The target is the lysozyme inhibitor LprI N-terminal domain-containing protein from Helicobacter.

Target sequence, possibly a single domain: MLDSQKSWLKTREKCESKECLKELLQHRIKELQNYTAHTGNVWLGTYELQQNLYFGWFKIQKCDTNNICEIKYEAILNKSEFNDMHICGEVLMKLEIKNNNKAIAYYDGEEKCRLNLELNKNGILITEQKPKDCYMGCGAGTEISVNSLYRKE

Starting nanobody, numbered sequentially along the chain: QVQLQESGGGLVQAGGSLRLSCAASGRTDDLYLMGWFRQAPGKEREFVAAVRVENGRTYNADSVKGRFTISRDNAKNTVSLQMNSLKPEDTAVYYCAAVVYNEGTGDNKNYWGQGTQVTVSS

Folding the sequences together gives this model.
Amino acid sequence: MLDSQKSWLKTREKCESKECLKELLQHRIKELQNYTAHTGNVWLGTYELQQNLYFGWFKIQKCDTNNICEIKYEAILNKSEFNDMHICGEVLMKLEIKNNNKAIAYYDGEEKCRLNLELNKNGILITEQKPKDCYMGCGAGTEISVNSLYRKE
Amino acid sequence: QVQLQESGGGLVQAGGSLRLSCAASGRTDDLYLMGWFRQAPGKEREFVAAVRVENGRTYNADSVKGRFTISRDNAKNTVSLQMNSLKPEDTAVYYCAAVVYNEGTGDNKNYWGQGTQVTVSS
Repeated sequence: MLDSQKSWLKTREKCESKECLKELLQHRIKELQNYTAHTGNVWLGTYELQQNLYFGWFKIQKCDTNNICEIKYEAILNKSEFNDMHICGEVLMKLEIKNNNKAIAYYDGEEKCRLNLELNKNGILITEQKPKDCYMGCGAGTEISVNSLYRKE
Repeated sequence: QVQLQESGGGLVQAGGSLRLSCAASGRTDDLYLMGWFRQAPGKEREFVAAVRVENGRTYNADSVKGRFTISRDNAKNTVSLQMNSLKPEDTAVYYCAAVVYNEGTGDNKNYWGQGTQVTVSS
């Protein structure tokens, strides 16, 4: 951060017109917005849970300045009593961060689904899935583990 | 539409190691997972390990964590299972499995190999 600001100031000194300065400022604003999106949001990351017959995985990425992020869900259900694996492939949702430790994920496919999330220092909890048996493009179901900790990697 | 061929089974002393391989052929475009199940005499088939083809993420059953390592070669649609610190309880027929997943419909289709015997003597 500091080194890039020193470099930018030196480049600004070379501008000879208002148009040059305007373009340089617009570019710098975009750089700083991109930097903040990648480094400052505590929700960003990968969170996983492994329990017996369930492997679940959330990835929160691409958070903007309005606290809207992309969140992906993937799961593998090991239903050994049926000698089968069931996959909930990458389910893409929008995450709306409500405050420092609460967020809502929205799936808006054929069926509309909501997940309530709670962040703590070790990961995230899914505190509610609505409706309980929500289909999110996942064959036999999502099997999201409500009130279990998905640990941050 | 997907054919699976296992290799690498055999007889080994307890504490020893084996490496299984599985090659997938046919219509492999939508291959989502490859992995291993095993079945001991008189028991149900159980999950051992799997790897997601696209991103390399691996999954392991608790009974084999720390001892078995699954890996893949994307160029050849081949997965391998390195089995270390083998125990008599690991004696089973090991089946390669593959899953084709249709993101549009959510449908899974499973494919199975013929199996390879692993025998761990005490």

All structures and binding effects described here were computed, and none is an experimental finding.

The first candidate was Y32F+R52L+Y101R. In the nanobody, Tyr32 had hydrogen-bonded to target Glu74 and leaned on Ile87, Arg52 had formed salt bridges with target Glu74 and Glu90, and Tyr101 had rested on target Ile87 and Gly89 while bonding to nearby backbone. The combination was predicted to weaken binding and gave no reliable pose. Disturbing several polar links at once may have cost too much.

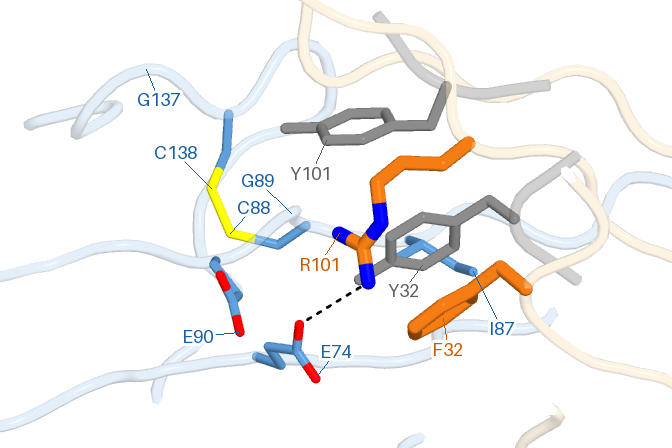
Y101R and Y32F near target Glu74, Ile87 and Gly89, with old side chains in gray, new ones in orange and target residues in blue. The close-ups each come from a single predicted structure, whose polar contacts are dashed; a bond that most other predictions lack is treated as absent in the text.

L33I+A50S+G106L changed Leu33, which lay against target Ile76, Met85 and Ile87, along with Ala50 and Gly106, which only grazed target Met85 and Gly137/Gly139, respectively. It was inferior by the score. No dependable placement emerged, but all three side chains became larger or differently branched, so crowding was a possibility.

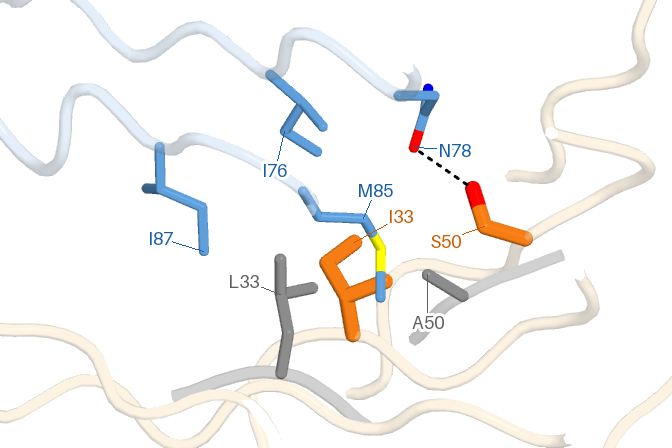
L33I and A50S beside target Ile76, Met85 and Ile87.

In Y32R+R52F+N110A, the swaps fell on both residues bonded to target Glu74 and on Asn110, which hydrogen-bonded to target Asp84. The calculation disfavored this candidate and could not position it with confidence. Phenylalanine and alanine cannot make the side-chain bonds they displaced, which may have contributed.

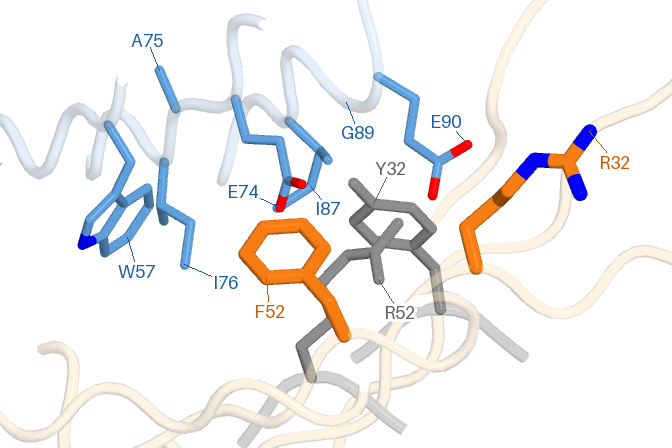
R52F and Y32R near target Trp57, Glu74, Ile87 and Glu90.

Y59F+G106T+N110L took the hydroxyl from Tyr59, whose ring met target Phe55 and Ile76, and again replaced the marginal Gly106 and the Asp84 partner Asn110. Binding was predicted to be impaired. With the pose uncertain, the loss of the Asn110 amide and the stiffening of CDR3 at Gly106 were only plausible suspects.

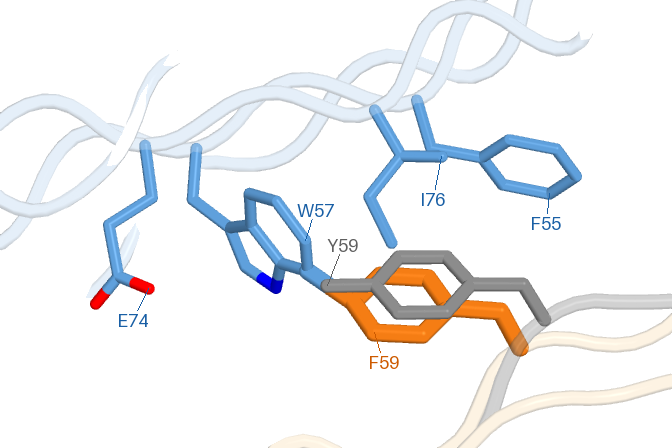
Y59F with target Phe55, Trp57 and Ile76.

L31N+R52L+Y59P altered Leu31, which had no lasting contact, Arg52 with its salt bridges to target Glu74 and Glu90, and Tyr59 over target Phe55 and Ile76. This candidate was superior by the score and became the working design.

Leu52 now nestled against target Trp57, Glu74 and Ile76, and Pro59 sat against target Phe55 and Trp57, while Asn31 stayed clear. Nanobody Asn55 picked up a hydrogen bond to target Glu74, and Asn110 lost its bond to Asp84. Compact nonpolar side chains probably suited this aromatic patch, with Asn55 helping to satisfy the acid. Since R52L had also been in the first candidate, its value apparently depended on the accompanying swaps.

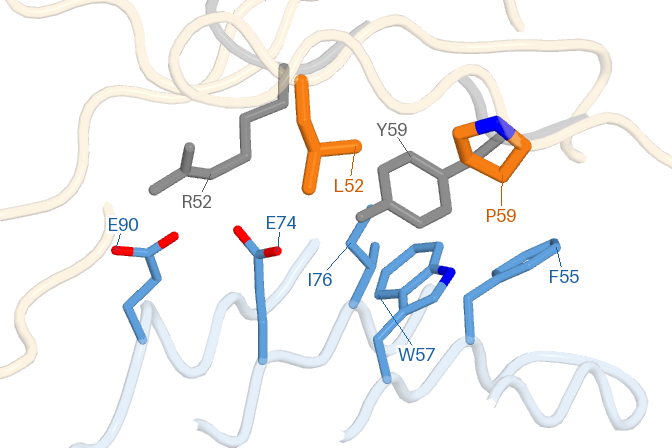
Y59P and R52L against target Phe55, Trp57, Glu74 and Ile76.

Next came Y32T+L33E+R57H. Tyr32 had been touching target Glu74 and Ile87, Leu33 had covered target Ile76, Met85 and Ile87, and Arg57 had lain along target Trp57 with a salt bridge to Glu74. The calculation strongly disfavored the result, and no trustworthy pose was found. A carboxylate would be costly to bury on that hydrophobic patch, and histidine is a short, mostly neutral substitute for arginine.

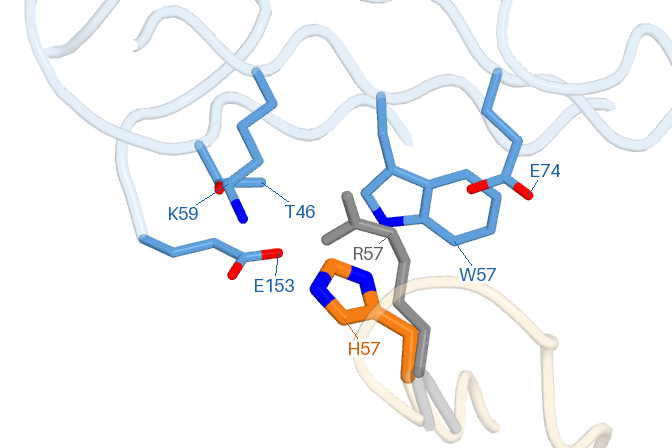
R57H near target Trp57, Lys59, Glu74 and Glu153, with the variant laid onto the earlier design's pose.

D29F+L52S+P59Y+N108Q involved the noncontacting Asp29, the Leu52 and Pro59 pair around target Trp57, and Asn108, which touched target His86 and bonded to the Ile87 backbone. It was predicted to weaken binding greatly. The binding mode was unresolved, though serine would offer little of leucine's nonpolar surface, and glutamine might overreach the backbone partner.

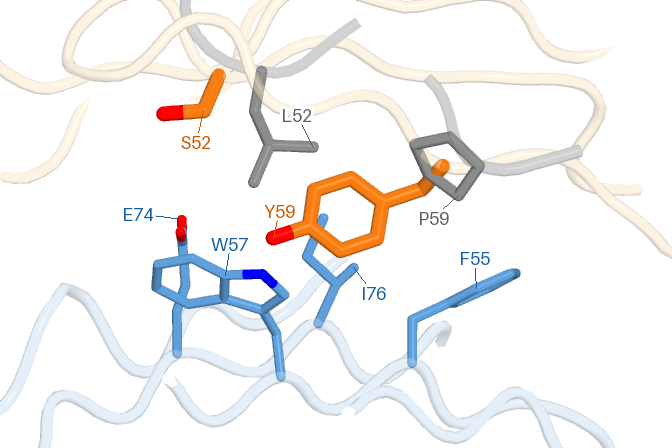
P59Y and L52S by target Phe55, Trp57, Glu74 and Ile76.

Y32H+L33E+N55G+V99R replaced Tyr32 and Asn55, both hydrogen-bonded to target Glu74, and Leu33 and Val99, both in contact with target Met85 and Ile87. By the score it was far inferior, and it lacked a credible pose. Bringing charges onto the hydrophobic patch while disturbing the bonds to Glu74 was a likely cause.

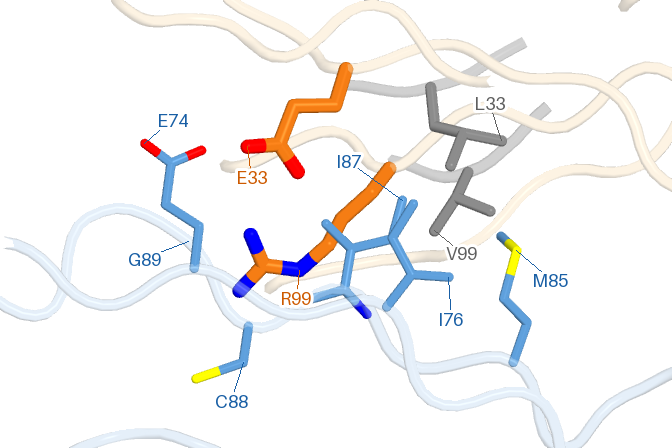
V99R and L33E facing target Ile76, Met85 and Ile87.

With Y32H+T105N+N110F, Tyr32 at target Glu74 and Ile87 changed again. So did Thr105, which brushed target Gly137 and Gly139, and Asn110, which now lay by target Asp84 and bonded to the Met85 backbone. A large impairment of binding was predicted. The model settled on no clear arrangement, but a phenyl ring could not have kept that backbone bond.

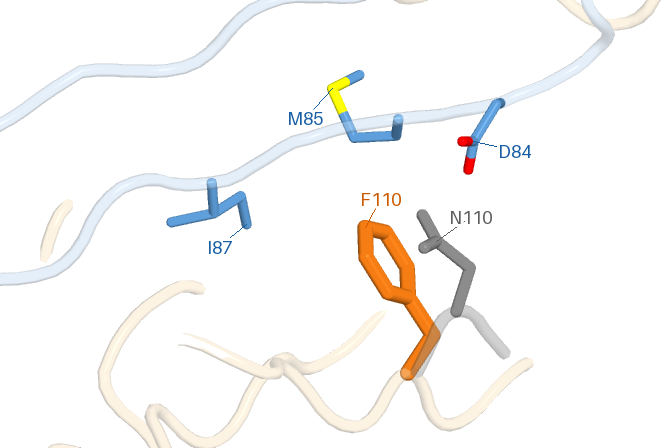
N110F next to target Asp84, Met85 and Ile87.

L33M+T105Q+G106P+N110D combined a swap over target Ile76, Met85 and Ile87 with two at the fringe near target Gly137 and Gly139, and one at Asn110 beside target Asp84 and Met85. It was heavily disfavored by the calculation, again without a reliable pose. Aspartate may have repelled target Asp84, and proline may have distorted CDR3.

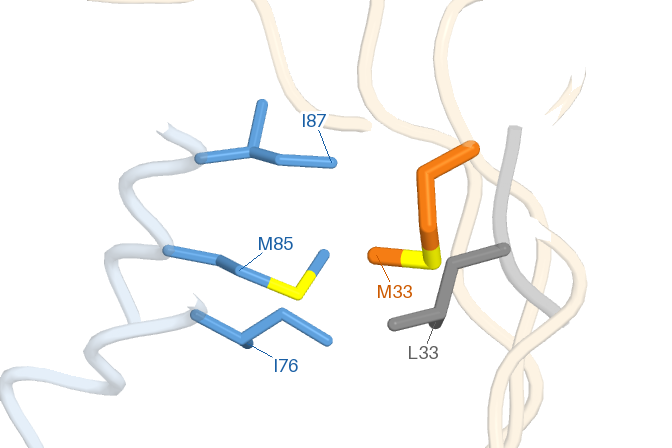
L33M over target Ile76, Met85 and Ile87.

In L33A+E54S+Y101R+G104D, Leu33 had covered the same hydrophobic trio, and Tyr101 had touched target Ile87 and bonded to the Gly89 backbone. Glu54 and Gly104 had made no persistent contact. The set was predicted to strengthen binding and was carried forward as the working design.

Ala33 only skimmed the trio, Ser54 hydrogen-bonded to target Glu74, and Arg101 lay along target Ile87 and bonded to the Gly137 backbone. Asp104 remained free. Nanobody Phe47 reached target Asn78 and Asn55 drew closer to Glu74, while Tyr32 lost its bond to that acid and Leu52 its contact with it. Removing a negative charge near Glu74 and trimming position 33 may have let the surfaces settle differently, although no swap was isolated.

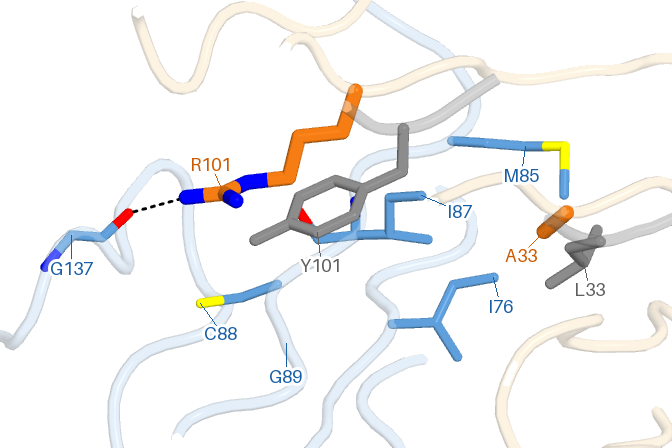
Y101R and L33A near target Ile76, Met85, Ile87 and Gly137.

L52Y+R101G+G106A changed Leu52 on target Trp57 and Ile76, Arg101 between target Ile87 and Gly137, and Gly106, by then out of contact. This candidate was markedly inferior by the score. Its pose was indeterminate, but glycine would give up the reach of arginine, and tyrosine might have been too bulky for the leucine site.

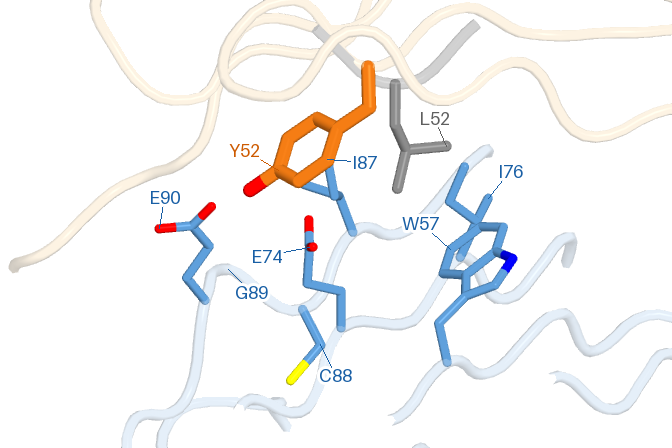
L52Y among target Trp57, Glu74, Ile76 and Ile87.

A33V+M34I+L52K replaced Ala33 and Met34, which both lightly touched the patch around target Met85, and Leu52 on target Trp57 and Ile76. It was predicted to impair binding.

Val33 made fuller contact with target Ile76, Met85 and Ile87, and Lys52 kept the leucine's contacts while adding a salt bridge to target Glu74. Ile34 had no stable partner, and nanobody Asp62 lost its hydrogen bond to target Gln50. The local gains did not explain the result, unless they came with a shift that strained the framework contact.

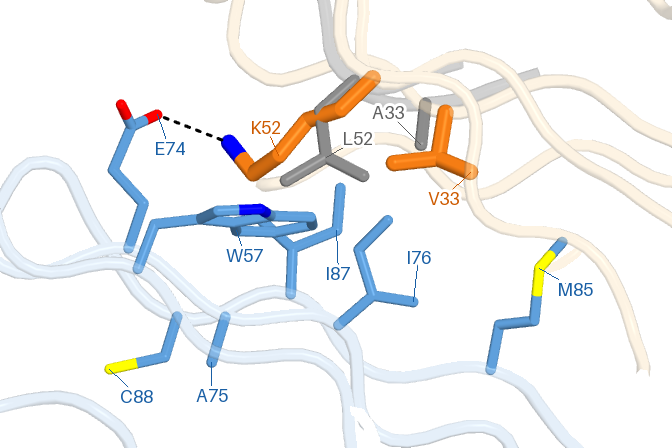
L52K and A33V with target Trp57, Glu74, Ile76, Met85 and Ile87.

N55S+E103K+K109T shortened Asn55, which touched and hydrogen-bonded to target Glu74, and changed two CDR3 residues that had no regular contact. The calculation favored it, and it became the working design.

Ser55 kept the hydrogen bond, while Lys103 and Thr109 stayed off the target. Nanobody Leu52 regained contact with target Glu74, and Arg57 traded a salt bridge with target Glu153 for one with Glu74, though Ser54 lost its bond. The smaller donor may have made room around the acid, but indirect effects of the CDR3 swaps could not be excluded.

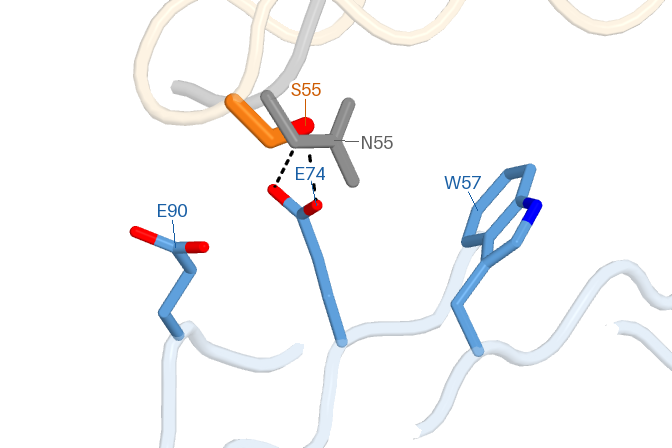
N55S near target Trp57, Glu74 and Glu90.

Y32F+V100E+T105S swapped Tyr32, now just brushing target Ile87, and the noncontacting Val100 and Thr105. Predicted binding was essentially unchanged, so the working design was kept. Phe32 brushed Ile87 in the same way, the other two stayed clear, and Ser54 recovered its bond to target Glu74. The tyrosine hydroxyl, no longer bonded to the target, seemed dispensable by this stage.

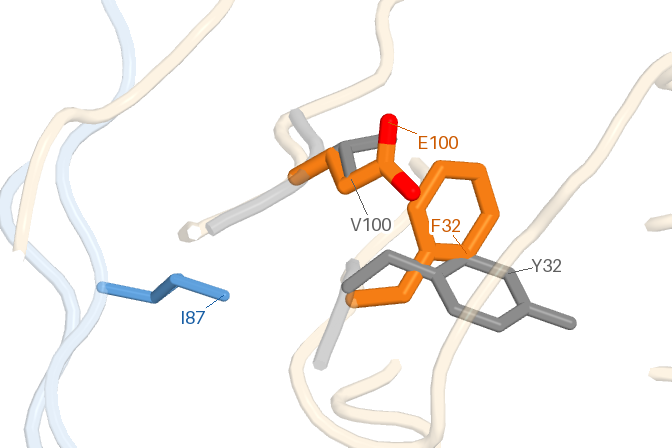
Y32F and V100E, shown with target Ile87.

N31H+S54N+S55R altered Asn31, which had by then acquired a hydrogen bond to the target Gly89 backbone, Ser54 at the edge of target Glu74 and Glu90, and Ser55, bonded to Glu74. Binding was predicted to weaken sharply.

Arg55 formed salt bridges with both acids, but His31 merely grazed target Ile87 and Glu90, Asn54 had no consistent contact, and nanobody Asp62 again lost target Gln50. As with Lys52, added ion pairing did not bring a better prediction, perhaps because the long side chain displaced the nanobody from more useful bonds.

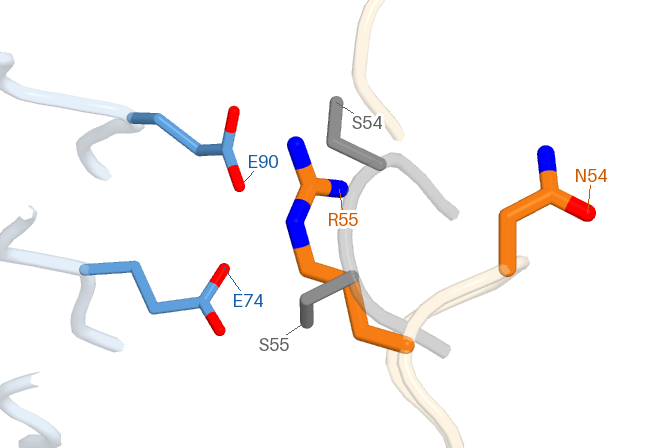
S55R and S54N beside target Glu74 and Glu90.

N31Y+A33F+L52Y+N108V replaced Asn31 and Asn108, bonded to the target backbone at Gly89 and Ile87, together with Ala33 above the hydrophobic trio and Leu52 against target Trp57, Glu74 and Ile76. It was strongly disfavored by the calculation, with no convincing pose. Three new aromatic rings probably crowded the interface, and both asparagine amides were gone.

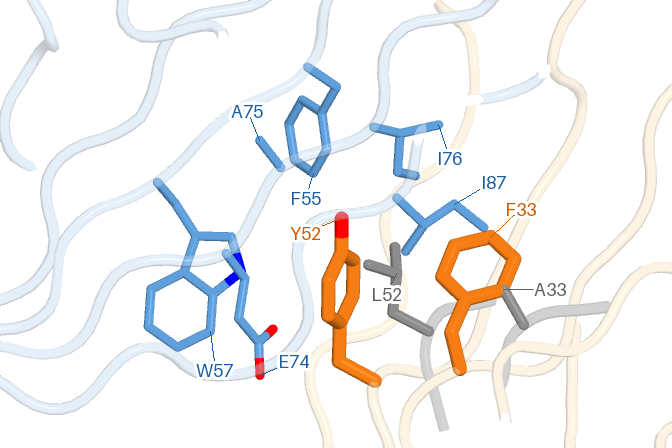
L52Y and A33F near target Phe55, Trp57, Ile76 and Ile87.

The best design overall therefore carried L31N+L33A+R52L+E54S+N55S+Y59P+Y101R+E103K+G104D+K109T. It was far superior to the start by the score, and its interface was predicted with confidence.

Final sequence: QVQLQESGGGLVQAGGSLRLSCAASGRTDDNYAMGWFRQAPGKEREFVAAVLVSSGRTPNADSVKGRFTISRDNAKNTVSLQMNSLKPEDTAVYYCAAVVRNKDTGDNTNYWGQGTQVTVSS

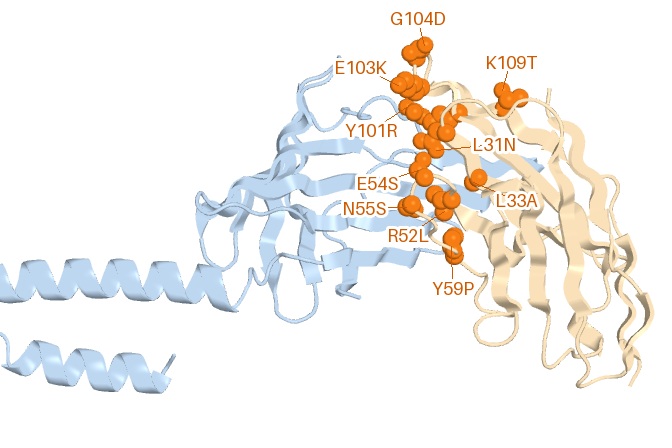
The whole final complex, with the target in pale blue, the nanobody in pale orange and side chains that differ from the start as orange spheres.

Because the swaps always came in groups, the preferences at single positions remained inferences. The predictions favored compact nonpolar residues, nanobody Leu52 and Pro59, over target Phe55, Trp57 and Ile76. Target Glu74 was best served by a small donor at nanobody position 55 and by Arg57, which also lay along target Trp57. Over target Met85 and Ile87, the favored arrangement was a small Ala33 alongside Val99 and framework Phe37.

The predictions also favored polar side chains able to reach the target backbone: Asn31 to Gly89, Asn108 to Ile87, Asn110 to Met85 and Arg101 to Gly137. The nanobody framework completed the interface, with Phe47 at target Phe55 and Asn78, Arg45 and Trp112 at target Asn83, and Asp62 and Lys65 bonded to target Gln50.

The disfavored combinations suggested avoiding charges on the Met85 and Ile87 patch, aromatic bulk at nanobody positions 33 and 52, and replacement of Gly106, Asn108 or Asn110. Extra salt bridges to target Glu74 from positions 52 and 55 brought no predicted benefit in the candidates that gained them, both of which also lost the Asp62 bond to target Gln50.